# Antibody design against a dirigent protein

The only histidine in this target, a dirigent protein sequence from Providencia sneebia, lies on a strand in a site that also takes in loops and a helix. The binder is an antibody Fv, with its heavy chain (HC) and light chain (LC) each numbered sequentially. All structures and binding effects here are predicted by computer, not measured in a laboratory.

Target: MKDPSSVIFMDLKAYSTKIVGDGEEMKICGLVNAKNSYGAYAGSRMFISHVTITGYRIETGFIAISSSNEEDKAILEMCNN

Starting antibody: VH: EVQLVESGGGLVQPGGSLRLSCAASGFTFTAFLMHWVRQAPGKGLEWVGLIRPANGKTIYDPKFQDRATISADNSKNTAYLQMNSLRAEDTAVYYCAREPNNLLQYWGQGTLVTVSS VL: DIQMTQSPSSLSASVGDRVTITCRASRDISKSLNWYQQKPGKAPKVLIYYALIRIEGVPSRFSGSGSGTDYTLTISSLQPEDFATYYCLQTEGYPWTFGQGTKVEIK

Predicted complex (target, then binder):
Amino acid sequence: MKDPSSVIFMDLKAYSTKIVGDGEEMKICGLVNAKNSYGAYAGSRMFISHVTITGYRIETGFIAISSSNEEDKAILEMCNN
Amino acid sequence: EVQLVESGGGLVQPGGSLRLSCAASGFTFTAFLMHWVRQAPGKGLEWVGLIRPANGKTIYDPKFQDRATISADNSKNTAYLQMNSLRAEDTAVYYCAREPNNLLQYWGQGTLVTVSS
Amino acid sequence: DIQMTQSPSSLSASVGDRVTITCRASRDISKSLNWYQQKPGKAPKVLIYYALIRIEGVPSRFSGSGSGTDYTLTISSLQPEDFATYYCLQTEGYPWTFGQGTKVEIK
């Protein structure tokens, strides 16, 4: 069980991504570290958040947090593409 | 809470037309893409097309392009699928779904269209 | 158009079995593939994004693998609630295309 109030985000980067017509989506990538059910930090994992920007507003459509080394690599690949 | 509700299904004669609605709530409608996906009874899922409500841009599967029109009314947070020249093989449950970045995570429960000769 | 060939079209399995479902794309789709579960009368529910990434709330017994043209969904220990139809969806190119589905039935 994770404690959301203890979550640490690091190395945040934002990238412009998808175009349909002249619209724009962005992704926010970085590292996240959160306490496990024993109250200890279990180490950093990659995350990606898919967001859209509408004027001054940012709205999150989806977030993924890696749960394995293989998922870390997949998210890093999405972040770099 | 993200919600999508399809409506406008029903019984229609071959050669007829129907307009389906997808009413959206719980998110900024113009910030996402809206897709239409259908499923004939006992069959698989079939992608119909999409719209970006912010600019009205659409993309269709070519097999529907000459008889389907996807549109949106941003004042009503609603996407539409107009189908013309309906045939028996168009009998299906029609779903709408919201996309950010190639993910269809939120779907409506669907509306049934029956084309009966 | 990218064709997706999903196999098997159906299978029978017991609770606790390991189940493997495959999709093959007609060309390289660079992991732009999602997996869906659908129960009768319900809309599809996404399980796996970008071939590998499990969606939040999806049980850890579900996993995805593959690259290029060949992709696999694995259920490591089948549970009663997993009897459903499964679909892959490629999102590399328009039109988006689903596999034809795999019905997983109780043995």

Each design makes one change to the reference, the best design so far.

1. This design has isoleucine in place of HC Pro100, a CDR-H3 residue resting on target Gly61. What is the expected affinity change? An increase, and it becomes the reference. Isoleucine keeps Gly61 and reaches target His50, while HC Phe32 gains contact with target Thr52. Trading proline's rigid ring for a branched side chain may let the loop settle better.

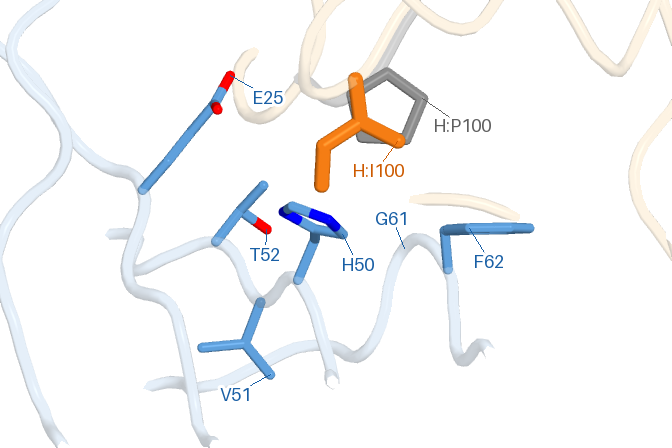
Isoleucine in place of HC Pro100 near target His50 and Gly61, with the old side chain gray, the new one orange and target residues blue. Throughout, dashed lines are the polar contacts of just the one model drawn; the text follows the consensus of the predictions, so the two can differ.

2. HC Leu50, in CDR-H2, has no steady hold on the target. Is phenylalanine in its place a predicted gain, loss or wash? A wash, so the reference stands. The ring finds no lasting partner either. LC Arg54 gains a salt bridge to target Glu71 and HC Phe32 leaves target Thr52, with no net effect.

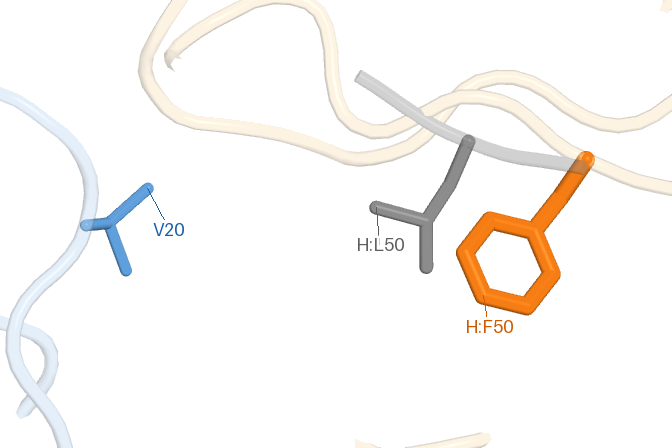
Phenylalanine in place of HC Leu50, with target Val20.

3. In CDR-L2, LC Tyr50 lies against Ala74, Glu77 and Met78 of the target helix and hydrogen-bonds to Glu77. Is leucine in its place worth pursuing? No, it is predicted to bind far worse, and no reliable pose emerges. The helix probably needs tyrosine's broad ring, its hydroxyl or both.

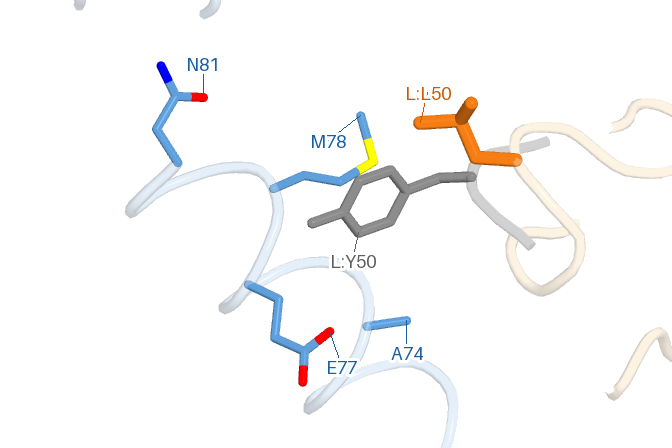
Leucine in place of LC Tyr50, with target Ala74, Glu77 and Met78.

4. HC Phe32, in CDR-H1, covers target Thr52, Glu59 and Gly61. Does isoleucine in its place compromise predicted binding? Yes, severely. The antibody cannot be placed with confidence. Isoleucine is also hydrophobic, so the flat shape and reach of an aromatic ring are likely what count.

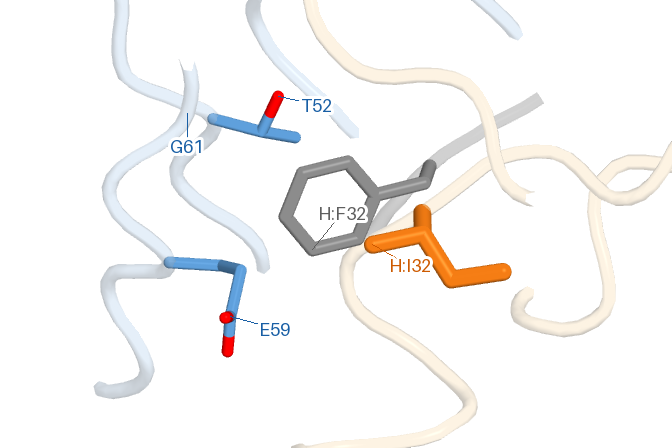
Isoleucine in place of HC Phe32, with target Thr52, Glu59 and Gly61.

5. LC Ile53, in CDR-L2, touches target Ala74, Ile75 and Met78. Would leucine in its place make a stronger or weaker candidate? Stronger, by prediction, and it becomes the reference. Leucine keeps Ala74 and Ile75 and exchanges Met78 for Glu71. Elsewhere, HC Thr30 gains hydrogen bonds to target Asp22, while HC Phe32 and Arg98 let go of target Gly61. Branching farther from the backbone may suit the helix better, though the wider rearrangement could also contribute.

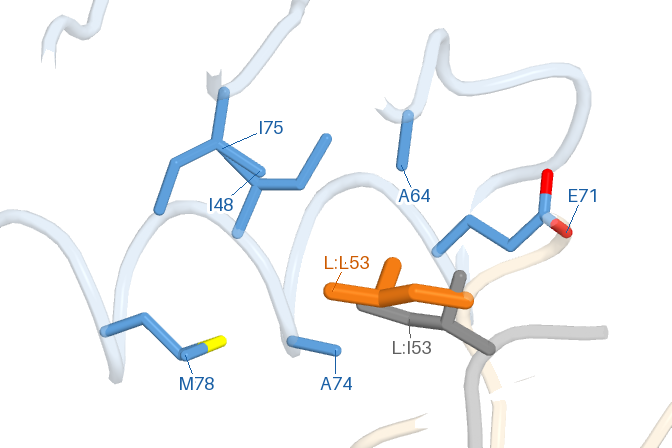
Leucine in place of LC Ile53, with target Glu71, Ala74, Ile75 and Met78.

6. Here glutamate stands in place of HC Arg52, which leans on target Val20 from CDR-H2. How is affinity expected to change? It rises, and this is the new reference. Glutamate keeps Val20 and hydrogen-bonds to the backbone of target Gly21, while HC Arg98 gains a hydrogen bond to target Thr60. The shorter side chain may fit this backbone better. Charge is an unlikely explanation, since the neighboring target Asp22 is also acidic.

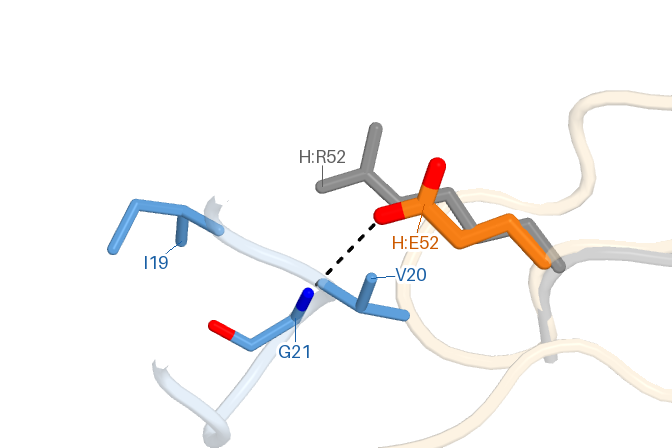
Glutamate in place of HC Arg52, with target Ile19, Val20 and Gly21.

7. HC Asn102, in CDR-H3, only grazes target Lys18. With glycine in its place, is the prediction a gain, a loss or a wash? A wash, and the reference stays. Glycine makes no steady contact, and the bond from HC Arg98 to target Thr60 lapses. The asparagine apparently adds little.

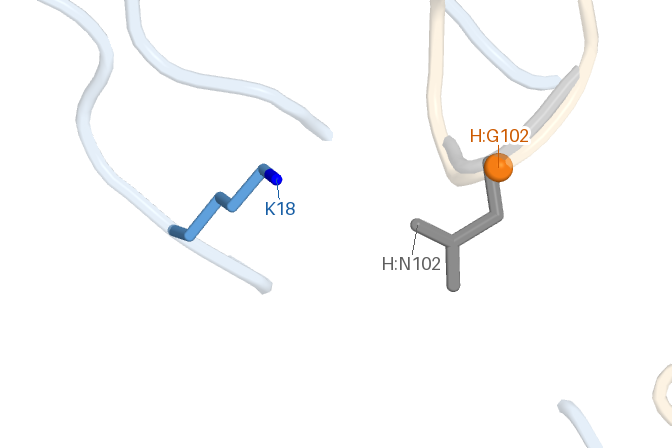
Glycine in place of HC Asn102, with target Lys18.

8. The framework residue LC Tyr49 hydrogen-bonds to target His50 and nestles against it, Phe62, Ala64 and Met78. Is asparagine in its place worth pursuing? No, modelled binding is much worse. Asparagine touches only Phe62, which HC Ile100 now leaves, and HC Arg98 swaps target Thr60 for a salt bridge to Glu59. A short amide probably cannot fill this largely nonpolar space between strands and helix.

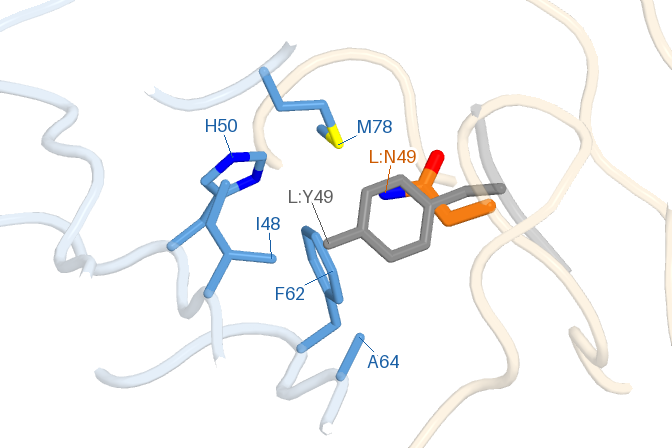
Asparagine in place of LC Tyr49, with target His50, Phe62, Ala64 and Met78.

9. HC Asn101, in CDR-H3, sits against target His50 and Phe62, and its backbone hydrogen-bonds to Glu25. Does histidine in its place compromise predicted binding? No, it matches the reference, which is kept. Histidine hydrogen-bonds to His50 and to the backbone of target Met26 and Val51, but HC Ile100 loses target Glu25 and Thr52. The gains and losses may cancel.

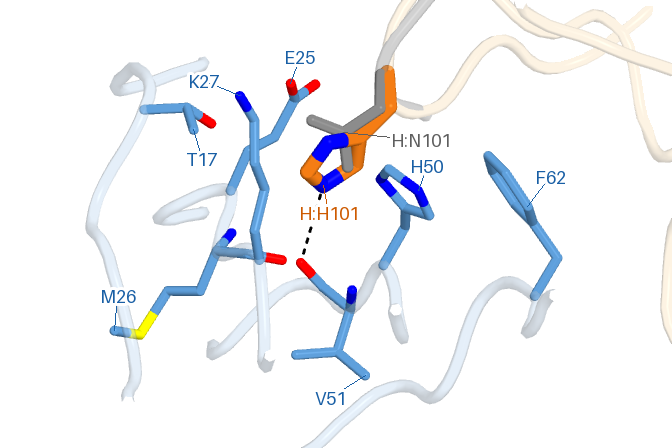
Histidine in place of HC Asn101, with target Glu25, Met26, His50, Val51 and Phe62.

10. HC Lys57, in CDR-H2, makes no lasting target contact. Would arginine in its place be a stronger or weaker candidate? Neither, as it is predicted to be equivalent. Arginine keeps the charge and also stays clear of the target, which probably explains the tie.

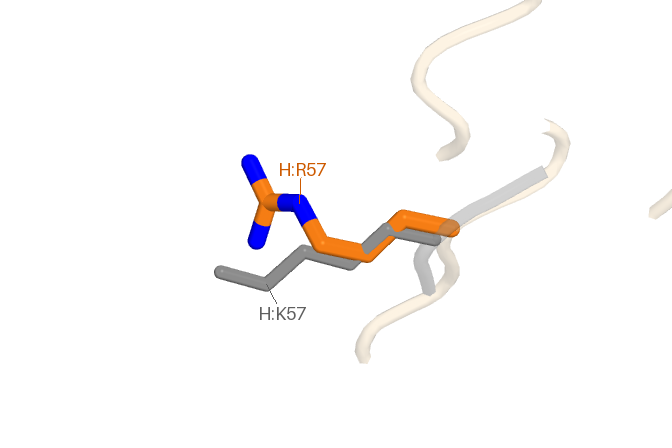
Arginine in place of HC Lys57, with no target residue close enough to draw.

11. This design puts asparagine in place of LC Leu53, which rests on target Glu71, Ala74 and Ile75. What is the expected affinity change? A large decrease, with no trustworthy pose. Asparagine is near leucine in size, so the likely trouble is a polar amide against a nonpolar helix face.

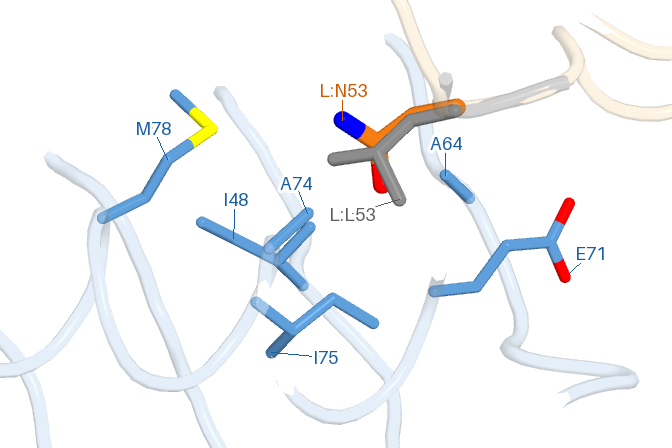
Asparagine in place of LC Leu53, laid onto the earlier design's pose beside target Glu71, Ala74 and Ile75.

12. HC Ala31, in CDR-H1, touches target Asp22. Is tryptophan in its place a computed gain, loss or wash? A heavy loss. Tryptophan spreads over target Val20, Gly23, Thr52, Thr54, Arg57 and Glu59 and hydrogen-bonds to Asp22. However, HC Thr30 loses its bonds to Asp22, and HC Thr28 leaves Thr54. The bulky ring seems to push its own loop out of position despite all it touches.

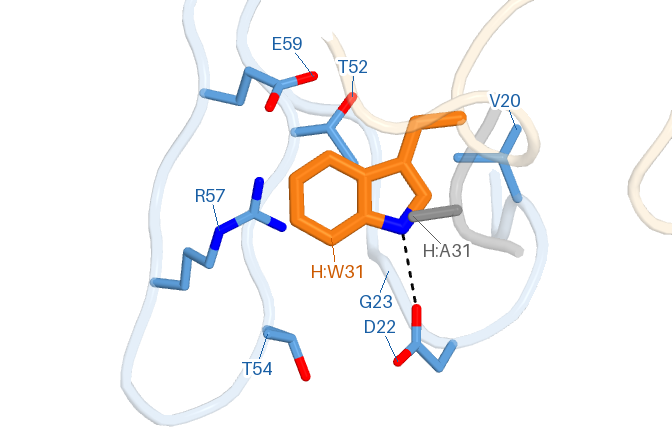
Tryptophan in place of HC Ala31, with target Val20, Asp22, Thr52, Thr54, Arg57 and Glu59.

13. LC Glu56, in CDR-L2, hydrogen-bonds to the backbone of target Met1, and both contacts Ile63 and pairs with it backbone to backbone. Is methionine in its place worth pursuing? Not for binding, which is predicted to be unchanged. Methionine gives up Met1, adds target Ile65 and keeps the Ile63 contacts. The backbone pairing may matter more than the side chain.

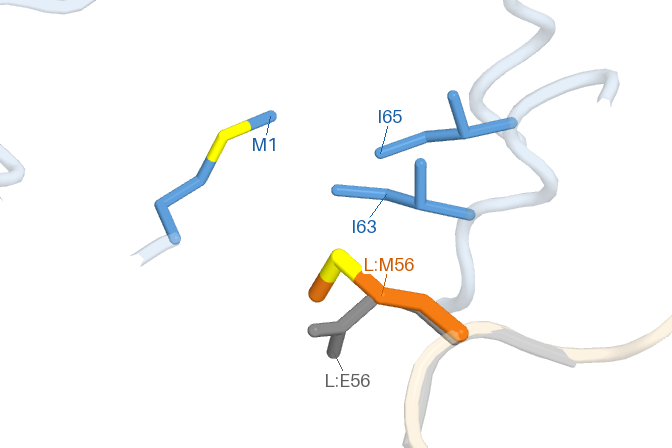
Methionine in place of LC Glu56, with target Met1, Ile63 and Ile65.

14. HC Tyr106, in CDR-H3, just brushes target Thr60. Does phenylalanine in its place compromise modelled binding? No, it is level with the reference. The ring meets Thr60 as lightly as before, so the hydroxyl appears dispensable.

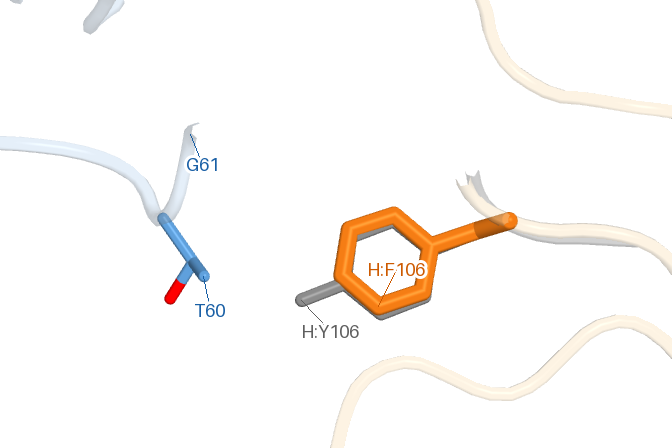
Phenylalanine in place of HC Tyr106, with target Thr60 and Gly61.

15. LC Ile55, in CDR-L2, presses on target Phe62. Would valine in its place be stronger or weaker? Neither, according to the prediction. Valine still reaches Phe62, so the smaller branched side chain seems sufficient.

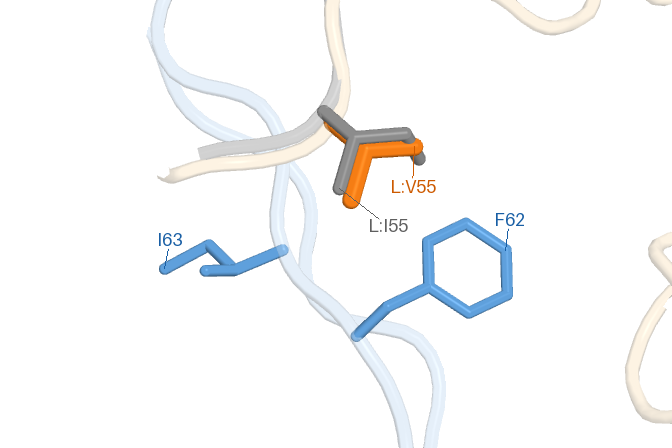
Valine in place of LC Ile55, with target Phe62 and Ile63.

16. HC Phe32 now lies on target Thr52 and Glu59. What affinity change is expected with tyrosine in its place? None to speak of. Tyrosine keeps both contacts and hydrogen-bonds to Glu59. Taken with the isoleucine result, this suggests that the ring matters and the hydroxyl is optional.

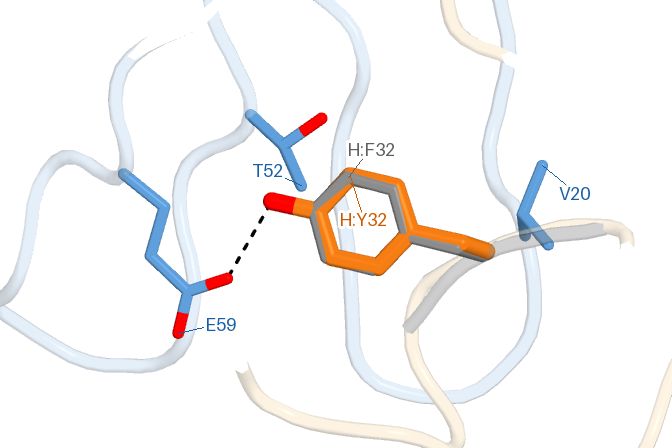
Tyrosine in place of HC Phe32, with target Thr52 and Glu59.

17. HC Ile100 now contacts target Glu25, Val51, Thr52 and Phe62. Is threonine in its place a predicted gain, loss or wash? A wash, so the reference stays. Threonine keeps only Phe62, and the contacts do not explain why so little is lost. The earlier gain here may owe more to removing proline, or to the branching these two residues share, than to hydrophobic bulk.

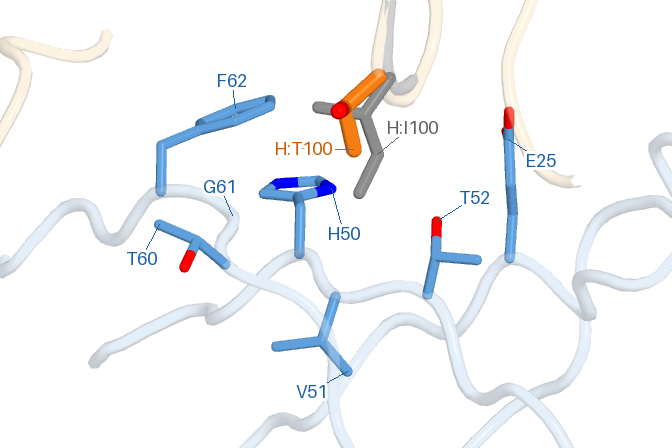
Threonine in place of HC Ile100, with target Glu25, Val51, Thr52 and Phe62.

The best design carries isoleucine in place of HC Pro100, glutamate in place of HC Arg52 and leucine in place of LC Ile53. It is predicted to bind far better than the starting antibody, with moderate confidence in the modelled interface.

Final antibody: VH: EVQLVESGGGLVQPGGSLRLSCAASGFTFTAFLMHWVRQAPGKGLEWVGLIEPANGKTIYDPKFQDRATISADNSKNTAYLQMNSLRAEDTAVYYCAREINNLLQYWGQGTLVTVSS VL: DIQMTQSPSSLSASVGDRVTITCRASRDISKSLNWYQQKPGKAPKVLIYYALLRIEGVPSRFSGSGSGTDYTLTISSLQPEDFATYYCLQTEGYPWTFGQGTKVEIK

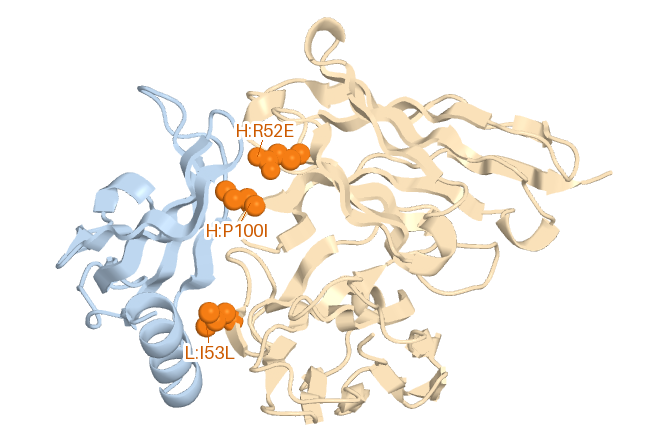
The final complex, with the target pale blue, the antibody pale orange and the changed side chains as orange spheres.

The predictions favor a binder that covers the target's strands and helix with aromatic and nonpolar side chains. They call for tyrosine at LC 49 against target His50, Phe62 and Met78, and tyrosine at LC 50 and leucine at LC 53 along the helix around Ala74. On the heavy chain they favor phenylalanine or tyrosine at HC 32 over target Thr52 and Glu59, and glutamate at HC 52 beside target Val20 and Gly21. Isoleucine is preferred to proline at HC 100, where threonine serves about as well. HC 50, 57, 101, 102 and 106 and LC 55 and 56 tolerate the changes tried, without predicted benefit.

The predictions argue against giving up the rings at LC 49, LC 50 and HC 32, putting a polar side chain at LC 53, or crowding the target's Asp22 loop with a bulky residue at HC 31.